User: The target is an Enterobacterales fimbrial protein.

Target sequence: MRILTTLRQVLPFMLMATLPGAAIASPTDQGSGSVAMKGSIIDTPCAIDIDDQEQAVEMGSATTGELIHNGDGPIKSFRIHLVNCVLHQSLPHRPDWSGFVVTFDGKHDHAFFGVHGAAGIGVKILDSEGNQAIPGLPMSKMLLKPGKQFLDYTLQLVSDHRRLLAGDYRTTIRFKVDYF

Starting minibinder: NNDRIFPFAVPFKKNGDYYLTIMIGIFDDDDDDSDEKLRKKFEKKMELFMKKFFEKYGGEDFEDFDEPDEPLDELFEEFKNMEISDEDLEALQ

This is the structural model for those sequences.
């Protein structure tokens, strides 16, 4: 009986020590977080547009033998549109926007984007200068132009030299544009 | 060796973030269907998958850059073994 009473008293004290931080952070931060998220979204010089949104776009075809033998497989060009770009910043005393970087992120397969299910396939993205995107690493800085600007890339299946198996596979690559 | 690979890309936007999902069908070389028919069946399967994804998760179902993979993984497992018959393909034309 004395042990149960002692554990009960210690339990309220320990709960009191942990509750103030967790409870206050959760409901209070939600309101503040929304304002911060909104401000961050408003401070971009361009809108971004992409072709074929929500449509399945064929990338060609290959055999597994062709992919393994050549190392490189089906390839497709895609374009990111920077539109309505205004280089003047709305915030006072800020210099004009001068440049941007693109980051592609996703599953890693060495220097390639990895595919879920270990299909023996990776995905390679090149920019228009032939530079390879590395998952999670910003690409080279680019000059920002007013109005409209096209960013051209290729998307290519590659062999990662693992065993290729029949089946259905998927990977998702995320991209963002950061301005400076 | 002679298995046939049909990759498709689907660009989309979700919660202000931009994505490119790549779906890859690899079919055994002993499948009797022609390459064109296999490609169309897989394309249709992927269109149904992405349509279902956008219908089910077209709201605020996830909050950050990494979250689309989790709902896509769950739904993709349901679609992974789905077969598109010749009848299904013609009915959807």
């Amino acid at each position: 009986m004395r042990i149960l009473t002692t554990l009960r008293q210690v339990l309220p004290f320990m709960l009191m020590a942990t509750l103030p931080g967790a409870a206050i952070a959760s409901p209070t931060d939600q309101g503040s977080g929304s304002v911060a998220m909104k401000g961050s979204i408003i401070d971009t010089p361009c809108a971004i547009d992409i072709d074929d949104q929500e449509q399945a776009v064929e990338m060609g075809s290959a055999t597994t033998g062709e992919l393994i033998h050549n190392g490189d497989g089906p390839i497709k060009s895609f374009r990111i549109h920077l539109v309505n770009c205004v280089l003047h910043q709305s915030l006072p005393h800020r210099p004009d926007w001068s440049g941007f970087v693109v980051t592609f992120d996703g599953k890693h397969d060495h220097a390639f984007f990895g595919v879920h299910g270990a299909a023996g396939i990776g995905v390679k993205i090149l920019d228009s200068e032939g530079n390879q995107a590395i998952p999670g690493l910003p690409m080279s800085k680019m000059l920002l132009k007013p109005g409209k600007q096209f960013l051209d890339y290729t998307l290519q299946l590659v062999s990662d030299h693992r065993r290729l198996l029949a089946g259905d596979y998927r990977t998702t690559i995320r991209f963002k544009v950061d301005y400076f | 060796n002679n298995d046939r690979i049909f990759p498709f890309a689907v660009p989309f936007k979700k919660n202000g973030d931009y994505y490119l999902t790549i779906m890859i069908g690899i079919f055994d070389d002993d499948d009797d269907d022609s390459d064109e028919k296999l490609r169309k069946k897989f394309e249709k399967k992927m269109e149904l998958f992405m349509k279902k994804f956008f219908e089910k998760y077209g709201g605020e179902d996830f909050e950050d850059f990494d979250e689309p993979d989790e709902p896509l993984d769950e739904l993709f497992e349901e679609f992974k073994n789905m077969e598109i018959s010749d009848e299904d393909l013609e009915a959807l034309q």

All structures and binding effects here are computed, not measured.

Would you expect D3→F, Y18→V and K45→N to help this binder engage the target?

Model: No, they should hinder engagement. On the binder's second strand, V18 still touches target I48, I50 and F175 but lacks tyrosine's hydrogen bond to the I48 backbone. Helical N45 gives up a salt bridge to target D168. New packing by loop residue F3 on target L164–A166 apparently cannot compensate.

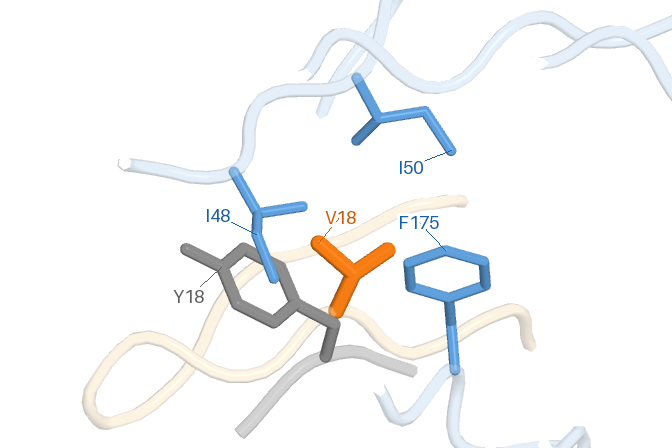
Y18→V beside target I48, I50 and F175, with the old side chain gray, the new orange and the target blue. Dashes in these pictures mark polar contacts in a single prediction; the text goes by what most predictions agree on, which may be fewer bonds.

User: Would I26→L, E47→N and F79→M strengthen the grip?

Model: No, predicted binding stays roughly level, so the baseline stands. Ending the second strand, L26 keeps the backbone bond to target G167 and spreads onto T64, L164 and L165. Helical N47 remains peripheral, while M79 settles against target D168.

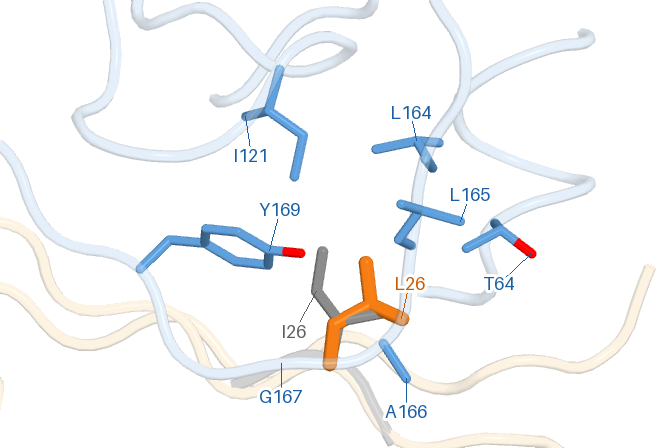
I26→L near target T64, L164, L165 and Y169.

User: Is this binder improved by P7→L, F8→L and I26→E?

Model: It appears not; predicted binding is far worse. In the first strand, L7 pairs with target G60 instead of M59, and L8 loses most of phenylalanine's contact with A56–E58. E26 abandons target A166 and Y169, a patch that probably disfavors charge.

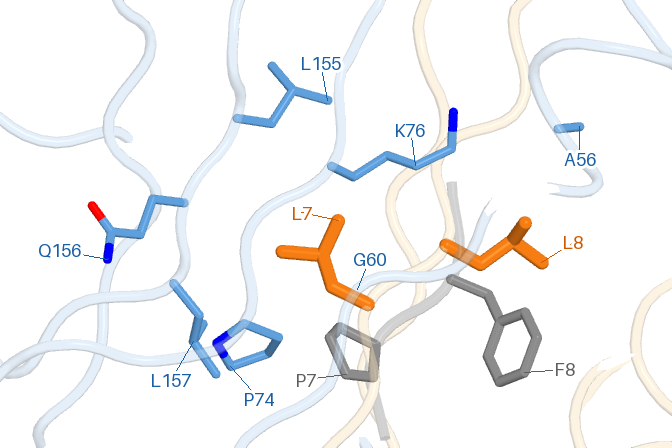
P7→L and F8→L near target A56, G60 and P74.

User: Do Y19→F, F49→L and F65→M hurt binding?

Model: No, predicted binding is essentially unchanged. Second-strand F19 covers target T172 and R174 as tyrosine does, suggesting the hydroxyl is dispensable. In the helices, L49 lets go of target R170, and position 65 has no lasting contact either way.

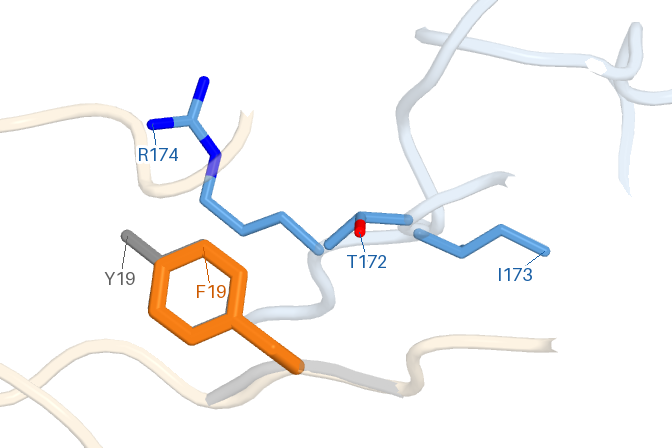
Y19→F beside target T172 and R174.

User: Evaluate the effect of M23→L, K45→R and D73→Y on affinity.

Model: There is no discernible effect on predicted affinity. Second-strand L23 still meets target R170, and R45 preserves the salt bridge to D168. Both Y73 and D69 in the binder's second helix end up without their bridges to R170, perhaps offset by new contacts elsewhere.

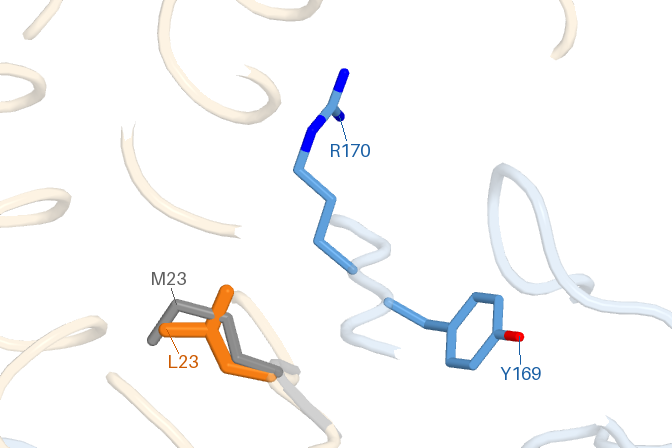
M23→L beside target Y169 and R170.

User: Would ordering M23→L, F42→K and D69→Y give me a better binder?

Model: No, a worse one is predicted. Helical K42 adds a salt bridge to target D168, but Y69 trades its bridge to R170 for packing on G106 and T172, and L23 only grazes R170. Binder I22 also loses target L155 and I173. No single cause stands out.

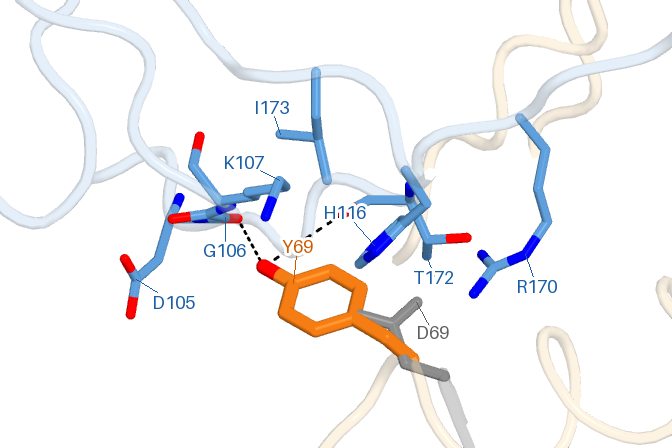
D69→Y among target G106, R170 and T172.

User: Would you expect I22→M, G25→H and K45→A to help engagement?

Model: No, they should hinder it. In the second strand, M22 reaches target M59, V123 and L157 but leaves I173, and H25 hydrogen-bonds to D168. A45 loses its salt bridge to that aspartate, which may outweigh the gains.

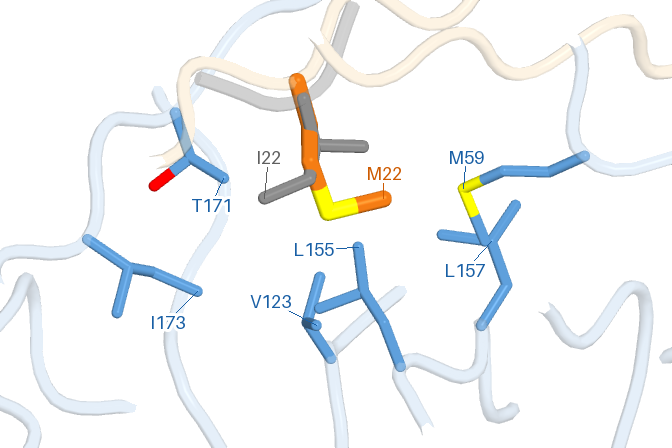
I22→M among target M59, V123, L157 and I173.

User: Would F8→N, Y18→W and I26→K strengthen the grip?

Model: No, the modelled grip weakens greatly. N8 leaves target A56–E58, and K26 loses Y169 and the backbone bond to G167. W18 retains its packing but, like valine, misses the hydrogen bond to target I48.

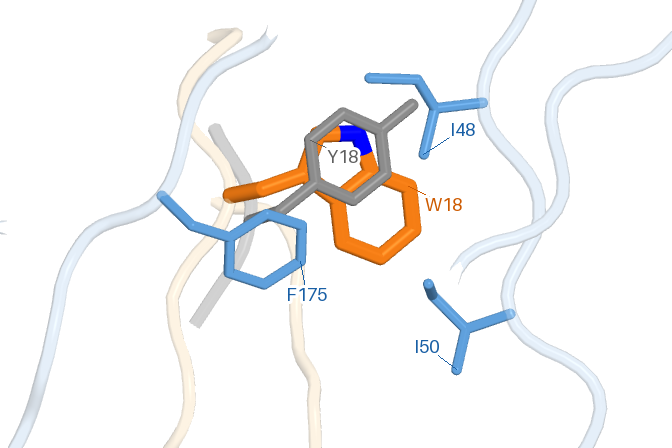
Y18→W beside target I48, I50 and F175.

User: Is the binder improved by I5→K, P7→E and Y19→R?

Model: It appears not; predicted binding falls sharply and the binder shifts position. First-strand I5 and P7 normally pair with the target backbone and cover L67, M59 and L157. Their charged replacements lose all of this, plausibly because burying charge is costly. R19 keeps target T172 but loses R174.

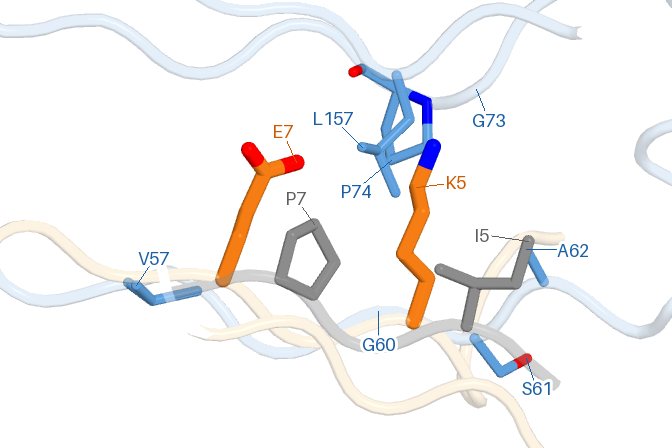
I5→K and P7→E near target V57, A62 and L157, with the old binder overlaid on the new pose.

User: Do I5→S, V10→T and F12→D hurt binding?

Model: Yes, severely, according to the prediction. With these polar first-strand residues, S5 leaves target A62–T64 and L67, T10 leaves E54–A56, and D12 loses even glancing contact. The binder repositions, its second strand now pairing with target V57.

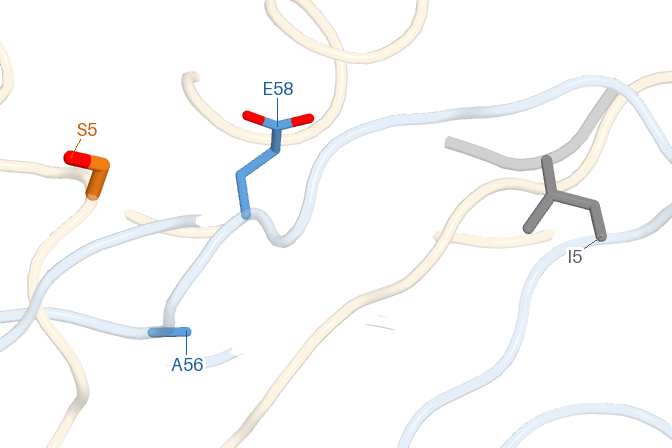
I5→S near target A56 and E58, with the old binder overlaid on the new pose.

User: Evaluate the effect of I5→W, P7→H and F54→I on affinity.

Model: Predicted affinity decreases greatly. W5 loses target L67 and reaches P74 and L157, while H7 pairs with G60 instead of M59. Helical I54 loses target E54. Bulk at 5 and 7 may push the strand out of place, so hydrophobicity alone seems insufficient.

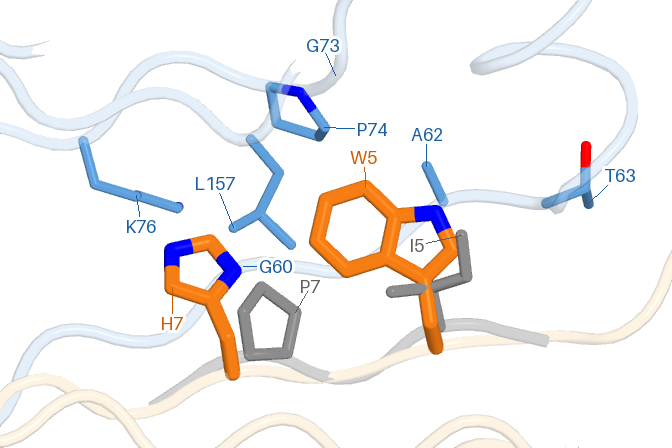
I5→W and P7→H near target G60, A62, P74 and L157.

User: Would ordering P7→H, F8→R and R39→H give me a better binder?

Model: No, it should be worse. H7 loses its backbone bond to target M59, R8 leaves A56–E58, and helical H39 forfeits the salt bridge to E58. Binder A9 also unpairs from target V57, suggesting a loosened strand.

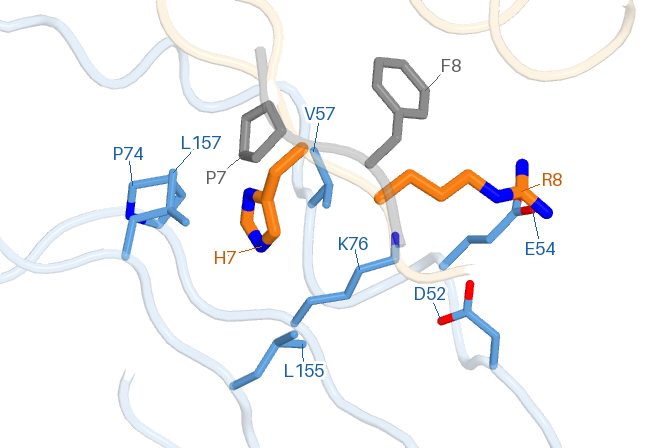
P7→H and F8→R near target E54, V57 and L157.

User: Would you expect Y19→N, F42→H and F65→Y to help engagement?

Model: No, they should hinder it. N19 loses target R174, H42 merely brushes D168 where phenylalanine rests against it, and Y65 stays clear of the target. Losing R174 echoes the arginine mutant, hinting that position 19 benefits from an aromatic ring.

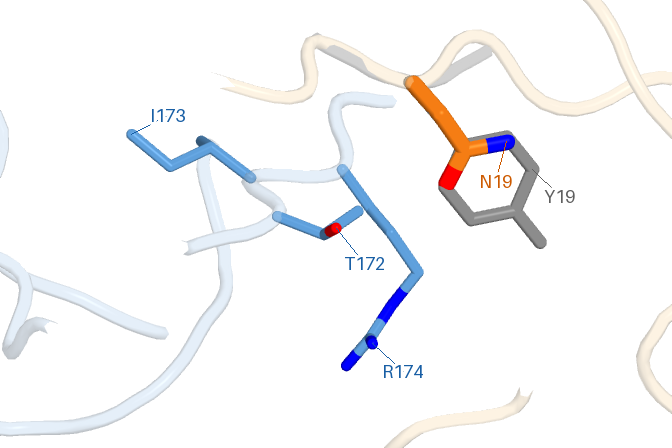
Y19→N beside target T172 and R174.

User: Would P7→A, V10→Y and D17→E strengthen the grip?

Model: Yes, they are predicted to strengthen it, and this mutant becomes the baseline. Unlike proline, A7 has a backbone NH to donate, and it pairs with both target M59 and G60 while still touching L157. Y10 keeps valine's packing and adds a hydrogen bond to the target E54 backbone. Second-strand E17 reaches target R174. Any of the three could contribute.

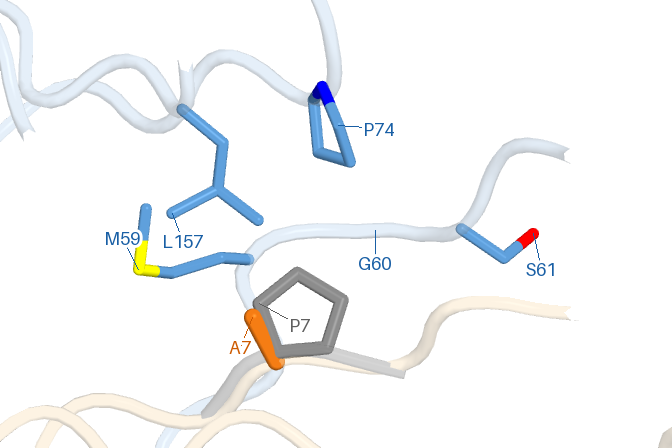
P7→A beside target M59, G60 and L157.

User: Is this baseline improved by I26→T, F76→L and F79→R?

Model: It appears not; predicted binding worsens. T26 adds a hydrogen bond to target G167 but sheds packing on I121, L165, A166 and Y169. In the second helix, L76 and R79 both detach from target D168–R170. Lost nonpolar coverage is a likely cost.

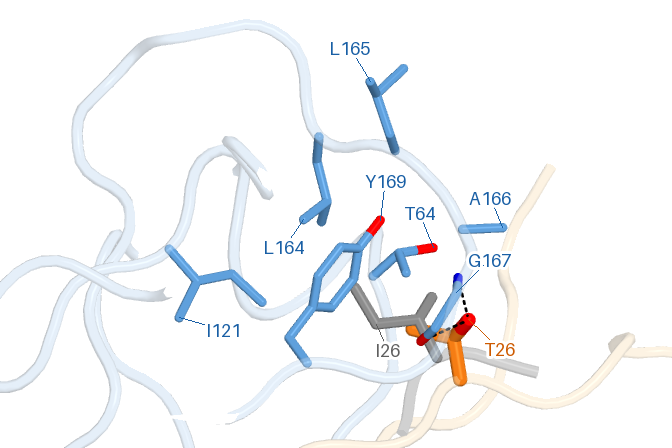
I26→T near target I121, A166, G167 and Y169.

User: Do L20→I, P68→L and M82→L hurt binding?

Model: No, they are predicted to help, giving a new baseline. I20 keeps target F78 and L155 and adds F175, and its branched side chain generally suits a strand. Helical L68 only skims target T172 and loop residue L82 makes no lasting contact, so any benefit from them may be indirect.

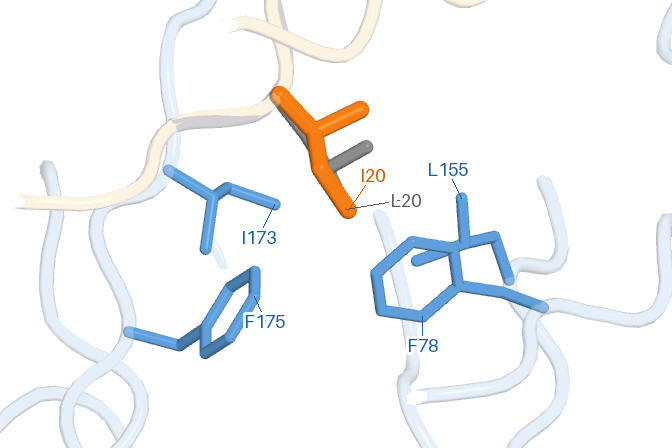
L20→I among target F78, L155 and F175.

User: Evaluate the effect of A9→S, F54→Q and F76→D on affinity.

Model: Predicted affinity decreases. First-strand S9 keeps alanine's contacts with target V57 and M59, and position 54 stays marginal. D76 gains a salt bridge to target R170 but surrenders the ring's packing across D168–R170, probably a poor exchange.

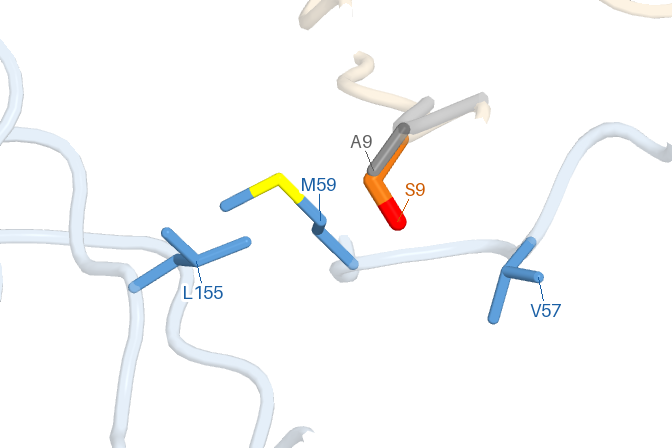
A9→S beside target V57 and M59.

User: Would ordering N2→Q, M23→F and D69→W give me a better binder?

Model: No, the prediction is a worse one. Loop residue Q2 changes little, and F23 gains contact with target R170. W69 lies against target K107, R170 and T172 but loses the aspartate's salt bridge to R170 and hydrogen bond to H116, which may explain the decline.

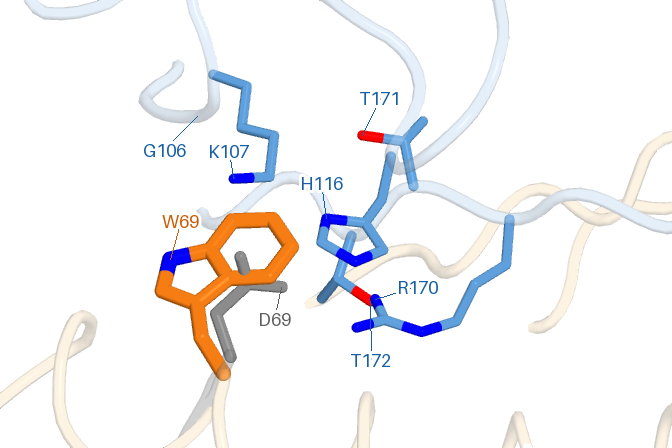
D69→W among target K107, H116, R170 and T172.

User: Which design is best overall, and what does this target want?

Model: The best predicted design carries P7→A, V10→Y, D17→E, L20→I, P68→L and M82→L: NNDRIFAFAYPFKKNGEYYITIMIGIFDDDDDDSDEKLRKKFEKKMELFMKKFFEKYGGEDFEDFDELDEPLDELFEEFKNLEISDEDLEALQ

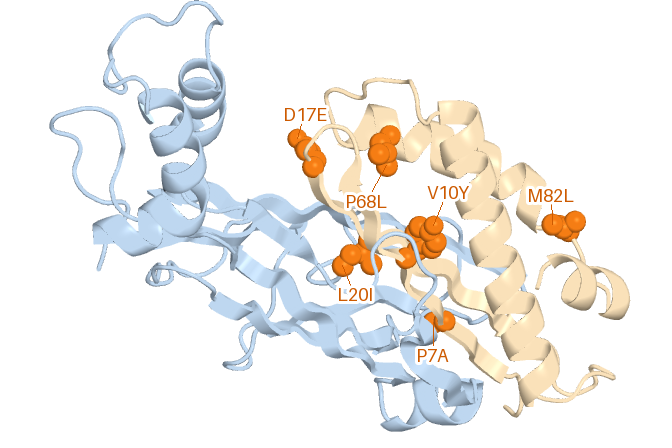
The final complex, with the target pale blue, the binder pale orange and mutated side chains as orange spheres.

The predictions favor two binder strands, one pairing along target E54–A62 and the other along G167–F175. Mutations come in groups, so individual preferences are inferences. The first strand does best with isoleucine at 5, small alanine at 7, and aromatics at 8 and 10. The second favors tyrosine at 18, an aromatic at 19, and aliphatic residues at 20, 22, 24 and 26 against the target's hydrophobic surface. From the helices, the models favor positive charge at 39 and 45 for target E58 and D168, aspartate at 69 near H116 and R170, and phenylalanine at 76.

They disfavor charge or extra bulk at 5 and 7, polar residues at 26, and removing the rings at 8 or 76. A new salt bridge or hydrogen bond does not appear to repay lost packing.